User: The target is an aldolase from Rhodobacterales, possibly just one domain of it.

Target sequence: MIHDPPLNAPNGAQVYVLRPRDTLRVDPVPIAQMVDALGEIGAEEAICLKLEDLTRHMRRICDFHNACDFEGLATRARSVVDLGDCIGLPLLAKVARDVVISVRNSDDMAVAATVARLTRIADVALFEVGNMQDQGA

Starting antibody Fv, numbered sequentially along each chain: VH: EVKLDETGGGLVQPGRPMKLSCVASGFDISLRKMNWVRQSPEKGLEWVAQIRSKGKNYETYYSDSVKGRFTISRDDSKSSVYLQMNNLRAEDMGIYYCTSQRSRLAYWGQGTLVTVSA VL: DVVMTQTPLSLPVSLGDQASISCRSSQSFVDSNGNIYLHWYLQKPGQSPKLLIYKVSIRISGVPDRFSGSGSGTDFTLKISRVEAEDLGVYFCSQALLFPITFGGGTKLEIK

Computed backbone of the complex, before any changes:
Amino acid sequence: MIHDPPLNAPNGAQVYVLRPRDTLRVDPVPIAQMVDALGEIGAEEAICLKLEDLTRHMRRICDFHNACDFEGLATRARSVVDLGDCIGLPLLAKVARDVVISVRNSDDMAVAATVARLTRIADVALFEVGNMQDQGA
Amino acid sequence: EVKLDETGGGLVQPGRPMKLSCVASGFDISLRKMNWVRQSPEKGLEWVAQIRSKGKNYETYYSDSVKGRFTISRDDSKSSVYLQMNNLRAEDMGIYYCTSQRSRLAYWGQGTLVTVSA
Amino acid sequence: DVVMTQTPLSLPVSLGDQASISCRSSQSFVDSNGNIYLHWYLQKPGQSPKLLIYKVSIRISGVPDRFSGSGSGTDFTLKISRVEAEDLGVYFCSQALLFPITFGGGTKLEIK
């Protein structure tokens, strides 16, 4: 369980608190770069496609984990790292990276824990980013 | 190839129920709001119902003409959307389209005909 | 409800003519970012409607530049600069900001 905000940070503020139903922090720079390159409508479409990719990656991650295919799991988790960086979600990218590290370390308990966390963070990301631009009926 | 395929239409007597199904292929509906829109010669195109994605808590919306009688639902694992129509009336007759739109990505099925006749 | 009124209901043309279709709404529908969710659809005979113009003026991929949309407030126009045979069918405007989503009555573009 993530505990309360850090009261001591002598080596920097390394501890972030993520509680259930907390919103993800969004780095606006990658989205701004998409807007510069593609325009507002083009960026919206690109983000939509990235979120569909995220959904597919998470389905594959679940399937590979259930099948004990840890090479496939790590490969898909690396794709989620890239996606998180691309759309400005550093926590998503970090948790996906933790899955890759856990697989590399052959730590089955850590793999299960980090996949569960990645699943929760991916669900929040789909909610937050998927809703940001759509005011229509 | 992107496709929305509606089934379940046909002839029904007033007051009876009918259930429409829509199966999507070639794209992922799980992030999409999904609609039913119907078309008749008398009323033209008429929006019927919408169901939002998981990210919007599957919220549902209905036109006033169908509230309390129709229920929209979805099963993202089957790439499917449903319209349960109860207590059908003559004014519900028409071609029912399943639709999905996000930004400029807009898809309509071929439609399924609902005929309500005594 | 936002009422969408199209004129004319029938628009006979010769190939090569310019065509202009009007859509008027009973109230404005603008989101907090200034977006106007006014869309145009074309329904060709025997087919379902297809999105042609998104948010007043943005052509969908594959739509020729002879189609242009414009307008603001409650008055919107779709123009076709040189009508071709594949443009024939029924055109619908729609607003998609406010529930219920509403459509115009349609304009049938047909050969004289």

All structures and outcomes here are computed predictions, and none comes from an assay.

What does heavy-chain K54N + light-chain Y37F do?

Model: The pair is predicted to be neutral. In CDR-H2, K54 only grazes target D123, whereas N54 rests against target F127. In CDR-L1, F37 lacks the hydroxyl that bonds Y37 to the backbone of target G136, but its ring packs on G136 and Q135. Light-chain D31 and S32 also lose their contacts with Q135. Gains and losses may cancel, and the starting design stays.

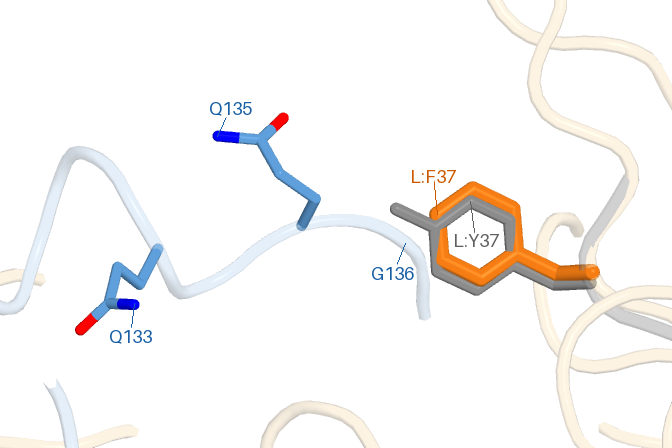
Light-chain Y37F beside target Q133, Q135 and G136, with the old side chain in gray, the new one in orange and target residues in blue. The close-ups each come from a single predicted structure, whose polar contacts are dashed; the text counts only contacts that most of the models share.

User: What about heavy-chain K33W?

Model: It is predicted to destabilize the complex severely. K33, in CDR-H1, forms a salt bridge with target D134, hydrogen bonds to the backbone of G136 and A137, and packs on A137. The variant cannot be placed reliably, so its contacts are unknown. A bulky, uncharged tryptophan is probably a poor replacement for an amine that serves both an acid and nearby backbone oxygens.

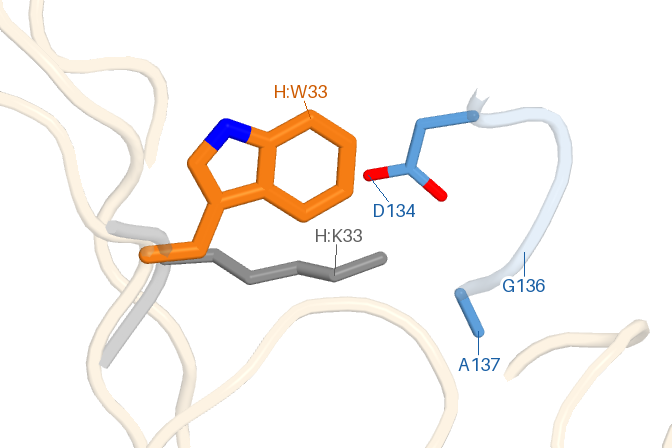
Heavy-chain K33W laid onto the earlier design's pose, with target D134, G136 and A137.

User: And heavy-chain D28F + L31A?

Model: This variant ranks lower than the start. Both positions are in CDR-H1, where D28 packs on target T55 and pairs with R59, and L31 lies against target L51, E52 and L126. The new binding geometry is uncertain. Phenylalanine cannot form the salt bridge and alanine offers much less hydrophobic surface, but the cost cannot be assigned to either alone.

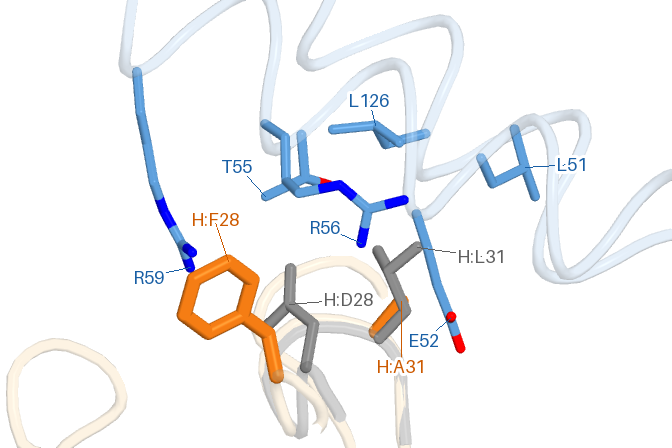
Heavy-chain D28F + L31A laid onto the earlier design's pose, with target L51, E52, T55, R56, R59 and L126.

User: How does heavy-chain K33V + light-chain A96L fare?

Model: The predicted effect is negative, and no dependable pose emerges. Valine removes the charge that K33 presents to target D134. A96, in CDR-L3, makes a backbone-to-backbone hydrogen bond with target A137, which a larger leucine might disturb. Losing the lysine would fit the K33W result, though A96L could contribute too.

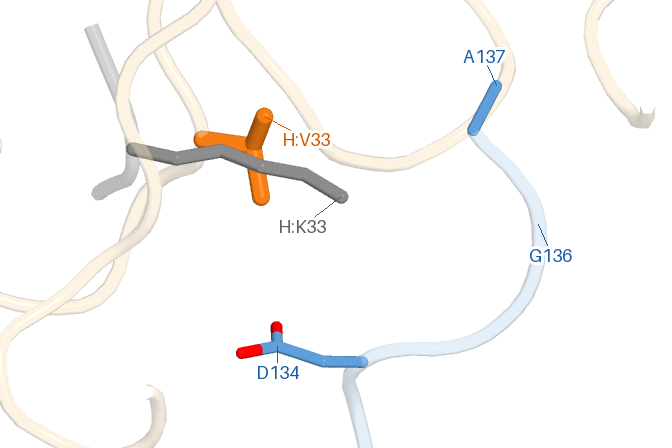
Heavy-chain K33V with target D134, G136 and A137.

User: What happens with heavy-chain R32Y + light-chain L98Q?

Model: Together they are predicted to stabilize the complex, and this becomes the best design so far. In CDR-H1, the salt bridge from R32 to target E52 gives way to a hydrogen bond from Y32. Tyrosine can satisfy the acid while offering a ring to the helix surface. Position 98, in CDR-L3, only brushes target A137 as either residue. The visible change is at Y32, but neither substitution is tested alone.

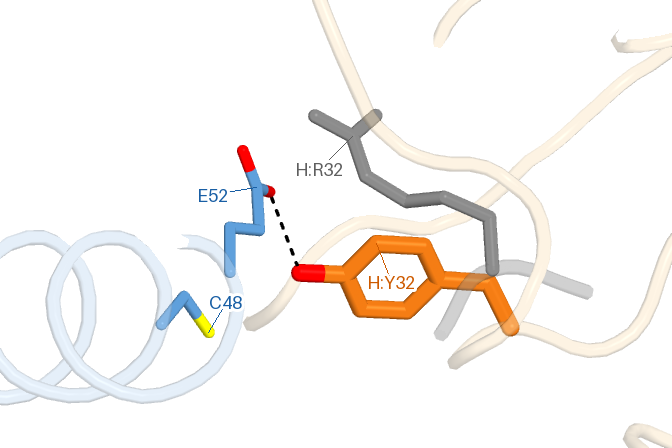
Heavy-chain R32Y with target C48 and E52.

User: On that new background, what does light-chain N33S do?

Model: It is expected to hurt. This CDR-L1 position hydrogen bonds to target Q135 as either asparagine or serine, and heavy-chain R104 even gains packing on target E45. The contacts do not explain the decline, and N33 is kept.

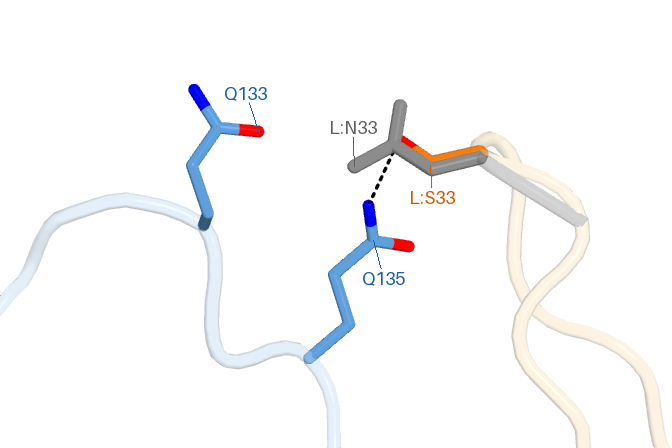
Light-chain N33S, with the old binder laid onto the new pose, beside target Q133 and Q135.

User: What about heavy-chain S103G?

Model: The substitution is predicted to be deleterious. S103, in CDR-H3, packs on target E44 and hydrogen bonds to it. The variant's placement is too uncertain to read contacts from, but glycine has no hydroxyl to offer the acid and makes a loop more flexible. Either could account for the loss.

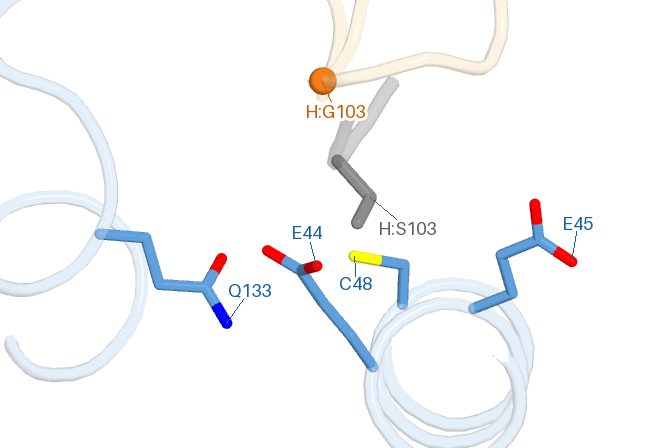
Heavy-chain S103G with target E44, E45, C48 and Q133.

User: And heavy-chain R52K + S53Y?

Model: The ranking hardly moves, so neither is adopted. In CDR-H2, R52 hydrogen bonds to the backbone of target G136, while the shorter K52 only skims G136 and A137. Y53 packs on target F127 and N131, where serine had scant contact with N131.

Elsewhere in the heavy chain, R102 gains a hydrogen bond to the backbone of target C48 and R104 packs on E45, while L31 loses its packing on target L51 and S103 its packing on E44. This looks like an even trade.

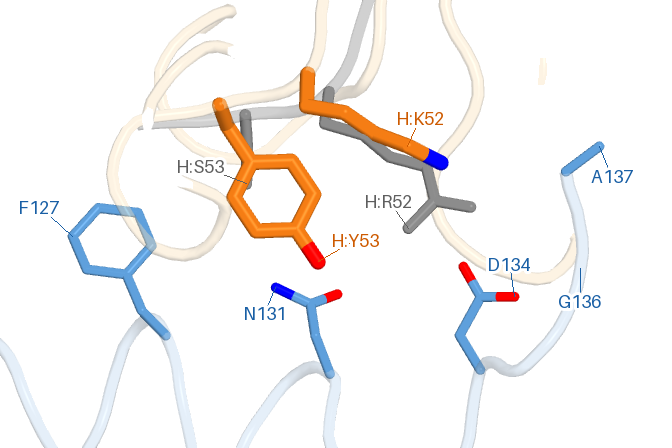
Heavy-chain R52K + S53Y with target F127, N131, D134, G136 and A137.

User: What is predicted for heavy-chain G55P + light-chain L97F?

Model: It ranks below the best design so far, with no trustworthy pose. G55, in CDR-H2, sits at the edge of target F127, and L97, in CDR-L3, shares a backbone hydrogen bond with target A137. Proline restricts a backbone that glycine leaves free, and phenylalanine adds bulk near the end of the target chain. Either might disturb its loop.

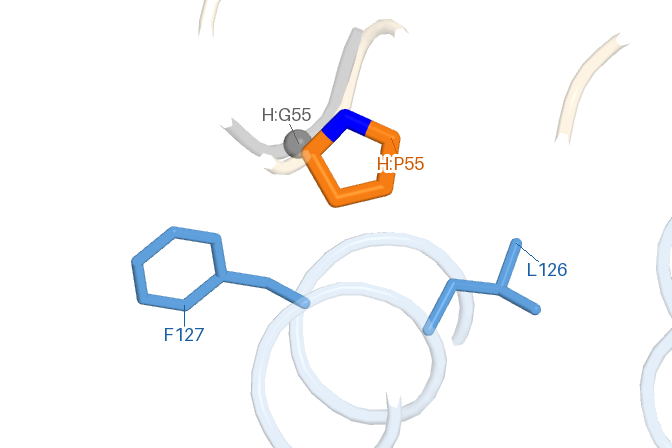
Heavy-chain G55P with target L126 and F127.

User: How about heavy-chain Q50I?

Model: Its predicted effect is negative. This CDR-H2 position has only marginal contact with target A137 before and after. Heavy-chain K56 gains packing on target D134, and heavy-chain R102 bonds to the backbone of target C48, so the contacts give no clear reason. Glutamine may support the surrounding loops in a way that a branched hydrophobic residue cannot.

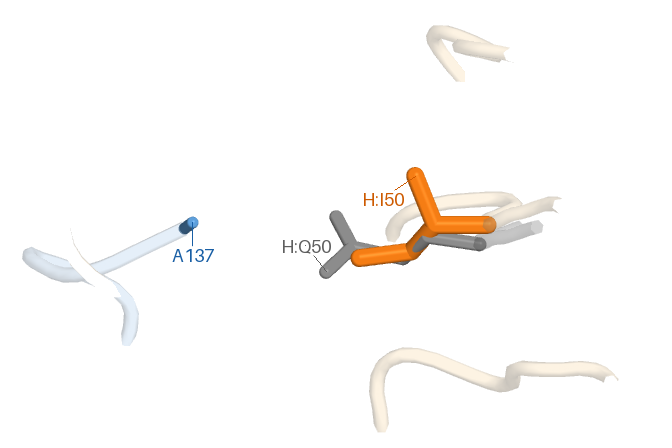
Heavy-chain Q50I with target A137.

User: What does heavy-chain D28I + light-chain I58N do?

Model: This variant ranks far higher and becomes the best design so far. I28 gives up the salt bridge with target R59 but keeps T55, adds packing on E52 and R56, and hydrogen bonds to E52 through its backbone. Isoleucine plausibly fits against the nonpolar stretches of these helix side chains. Position 58, in CDR-L2, packs on target I41 as either residue. Heavy-chain K33 gains a bond to the backbone of target Q135, while heavy-chain L31 loses target L126.

The contacts point toward I28, though the credit belongs to the pair. Since D28F + L31A ranks lower, it does not follow that any hydrophobic residue would do.

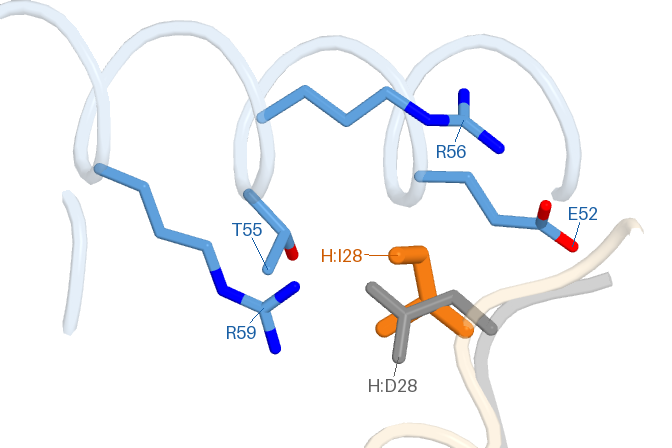
Heavy-chain D28I with target E52, T55, R56 and R59.

User: Building on that, what about heavy-chain Q101P?

Model: It is predicted to be beneficial and is carried forward. Both glutamine and proline at this CDR-H3 position make only glancing contact with target A137. The new contact lies elsewhere, with light-chain framework residue Y54 packing on target E44. The benefit is therefore probably indirect, perhaps because proline holds CDR-H3 in a suitable shape.

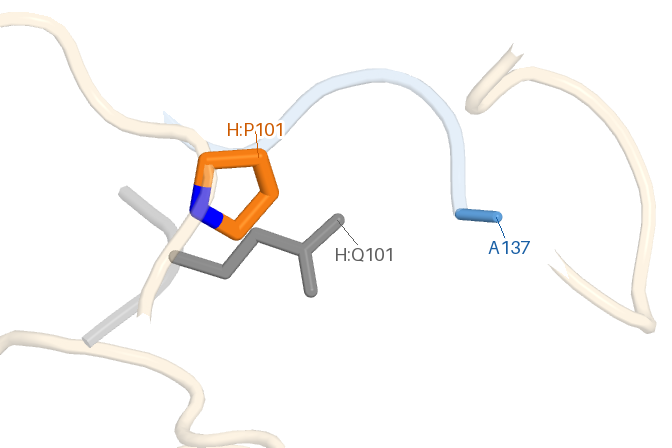
Heavy-chain Q101P with target A137.

User: What does light-chain Y37F do by itself in this design?

Model: It is expected to make little difference, and Y37 stays. Here the tyrosine hydrogen bonds to target Q135 and packs on Q135 and G136. Phenylalanine loses the bond and keeps the packing. Along with the earlier neutral pair containing Y37F, this suggests that the hydroxyl is dispensable when the ring remains.

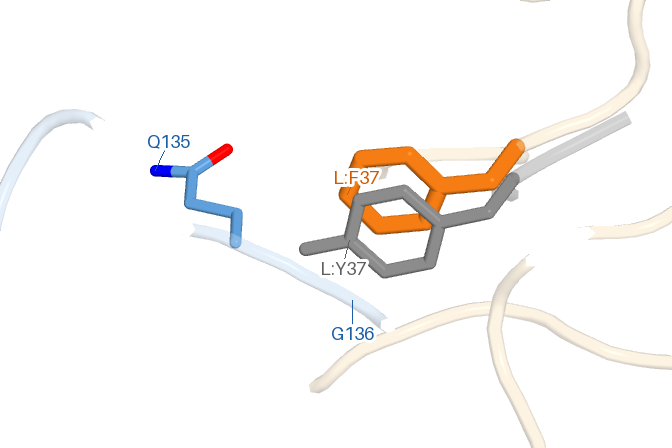
Light-chain Y37F with target Q135 and G136.

User: And heavy-chain G55S + P101Y?

Model: The combination is predicted to destabilize the complex. S55 keeps glycine's backbone hydrogen bond to target N131, adds another bond to it, and packs on F127. Y101, however, finds no consistent contact with the target. Heavy-chain R104 loses its salt bridge with target E52 and packs on E45, and light-chain Y54 loses its packing on target E44. A CDR-H3 rearranged by the loss of proline would fit these changes, although G55S cannot be cleared.

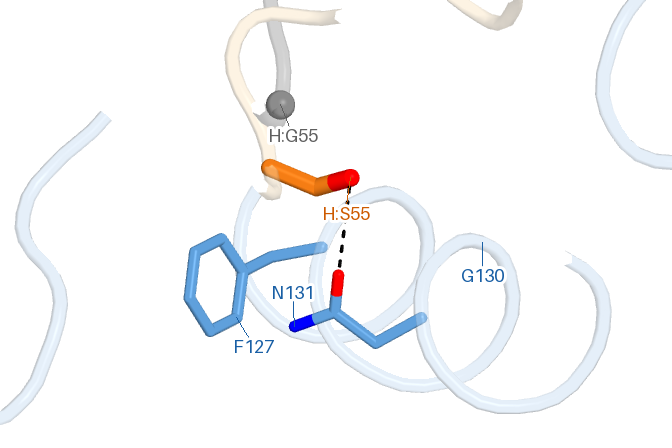
Heavy-chain G55S with target F127, G130 and N131.

User: What about heavy-chain P101R + R102I?

Model: The predicted effect is strongly negative. Neither new CDR-H3 residue holds a lasting contact with the target, whereas R102 packs on target Q133. Heavy-chain R104 leaves target L49 and E52, instead packing on I41 and forming a salt bridge with E45. Heavy-chain Y32 also loses its packing on target C48. Moving the charge and removing the proline seems to reshape the loop, though the two effects cannot be separated.

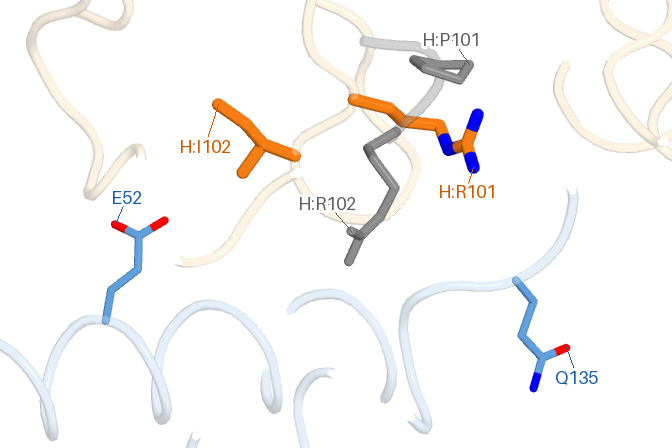
Heavy-chain P101R + R102I, with the old binder laid onto the new pose, beside target E52 and Q135.

User: Which design is best overall?

Model: It carries heavy-chain D28I + R32Y + Q101P and light-chain I58N + L98Q. It ranks far higher than the start, and its interface is predicted with confidence.

Final sequence: VH: EVKLDETGGGLVQPGRPMKLSCVASGFIISLYKMNWVRQSPEKGLEWVAQIRSKGKNYETYYSDSVKGRFTISRDDSKSSVYLQMNNLRAEDMGIYYCTSPRSRLAYWGQGTLVTVSA VL: DVVMTQTPLSLPVSLGDQASISCRSSQSFVDSNGNIYLHWYLQKPGQSPKLLIYKVSNRISGVPDRFSGSGSGTDFTLKISRVEAEDLGVYFCSQALQFPITFGGGTKLEIK

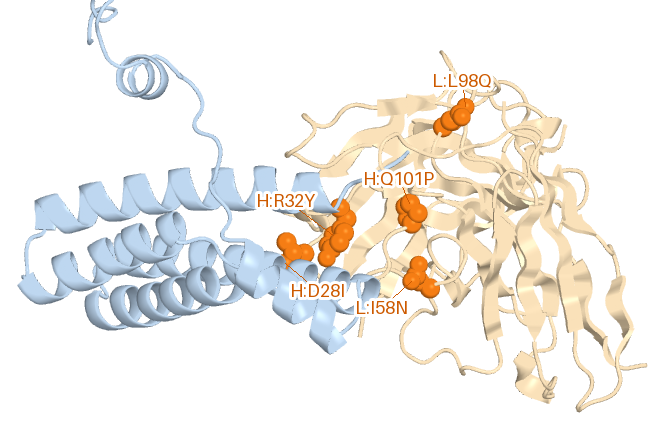
The whole final complex, with the target in pale blue, the binder in pale orange and side chains that differ from the start as orange spheres.

User: What does this target want from a binder?

Model: The predictions favor gripping two regions. On the target helix from I41 to R56, they favor nonpolar packing combined with hydrogen bond donors for the acids. Heavy-chain I28 covers target E52, T55 and R56, and heavy-chain L31 covers L51 and E52. Heavy-chain Y32 and R104 both engage target E52 while packing on C48 and L49, respectively. Target E44 takes hydroxyls from heavy-chain S103 and light-chain Y54, and target I41 meets light-chain Y54 and N58.

At the target's tail, D134 to A137, they favor positive charge and bonds to the backbone. Heavy-chain K33 and R52 supply both, pairing with target D134. Light-chain A96 bonds to the backbone of target A137, light-chain F99 and I101 pack around that residue, and either tyrosine or phenylalanine at light-chain 37 covers target Q135 and G136.

The predictions also favor proline at heavy-chain 101, probably for loop shape. They argue against replacing heavy-chain K33 with a hydrophobic residue, removing the side chain of heavy-chain S103, or changing heavy-chain P101 and R102 together. Heavy-chain Q50I and light-chain N33S are also best avoided, and both show that a variant can keep or gain contacts and still rank lower.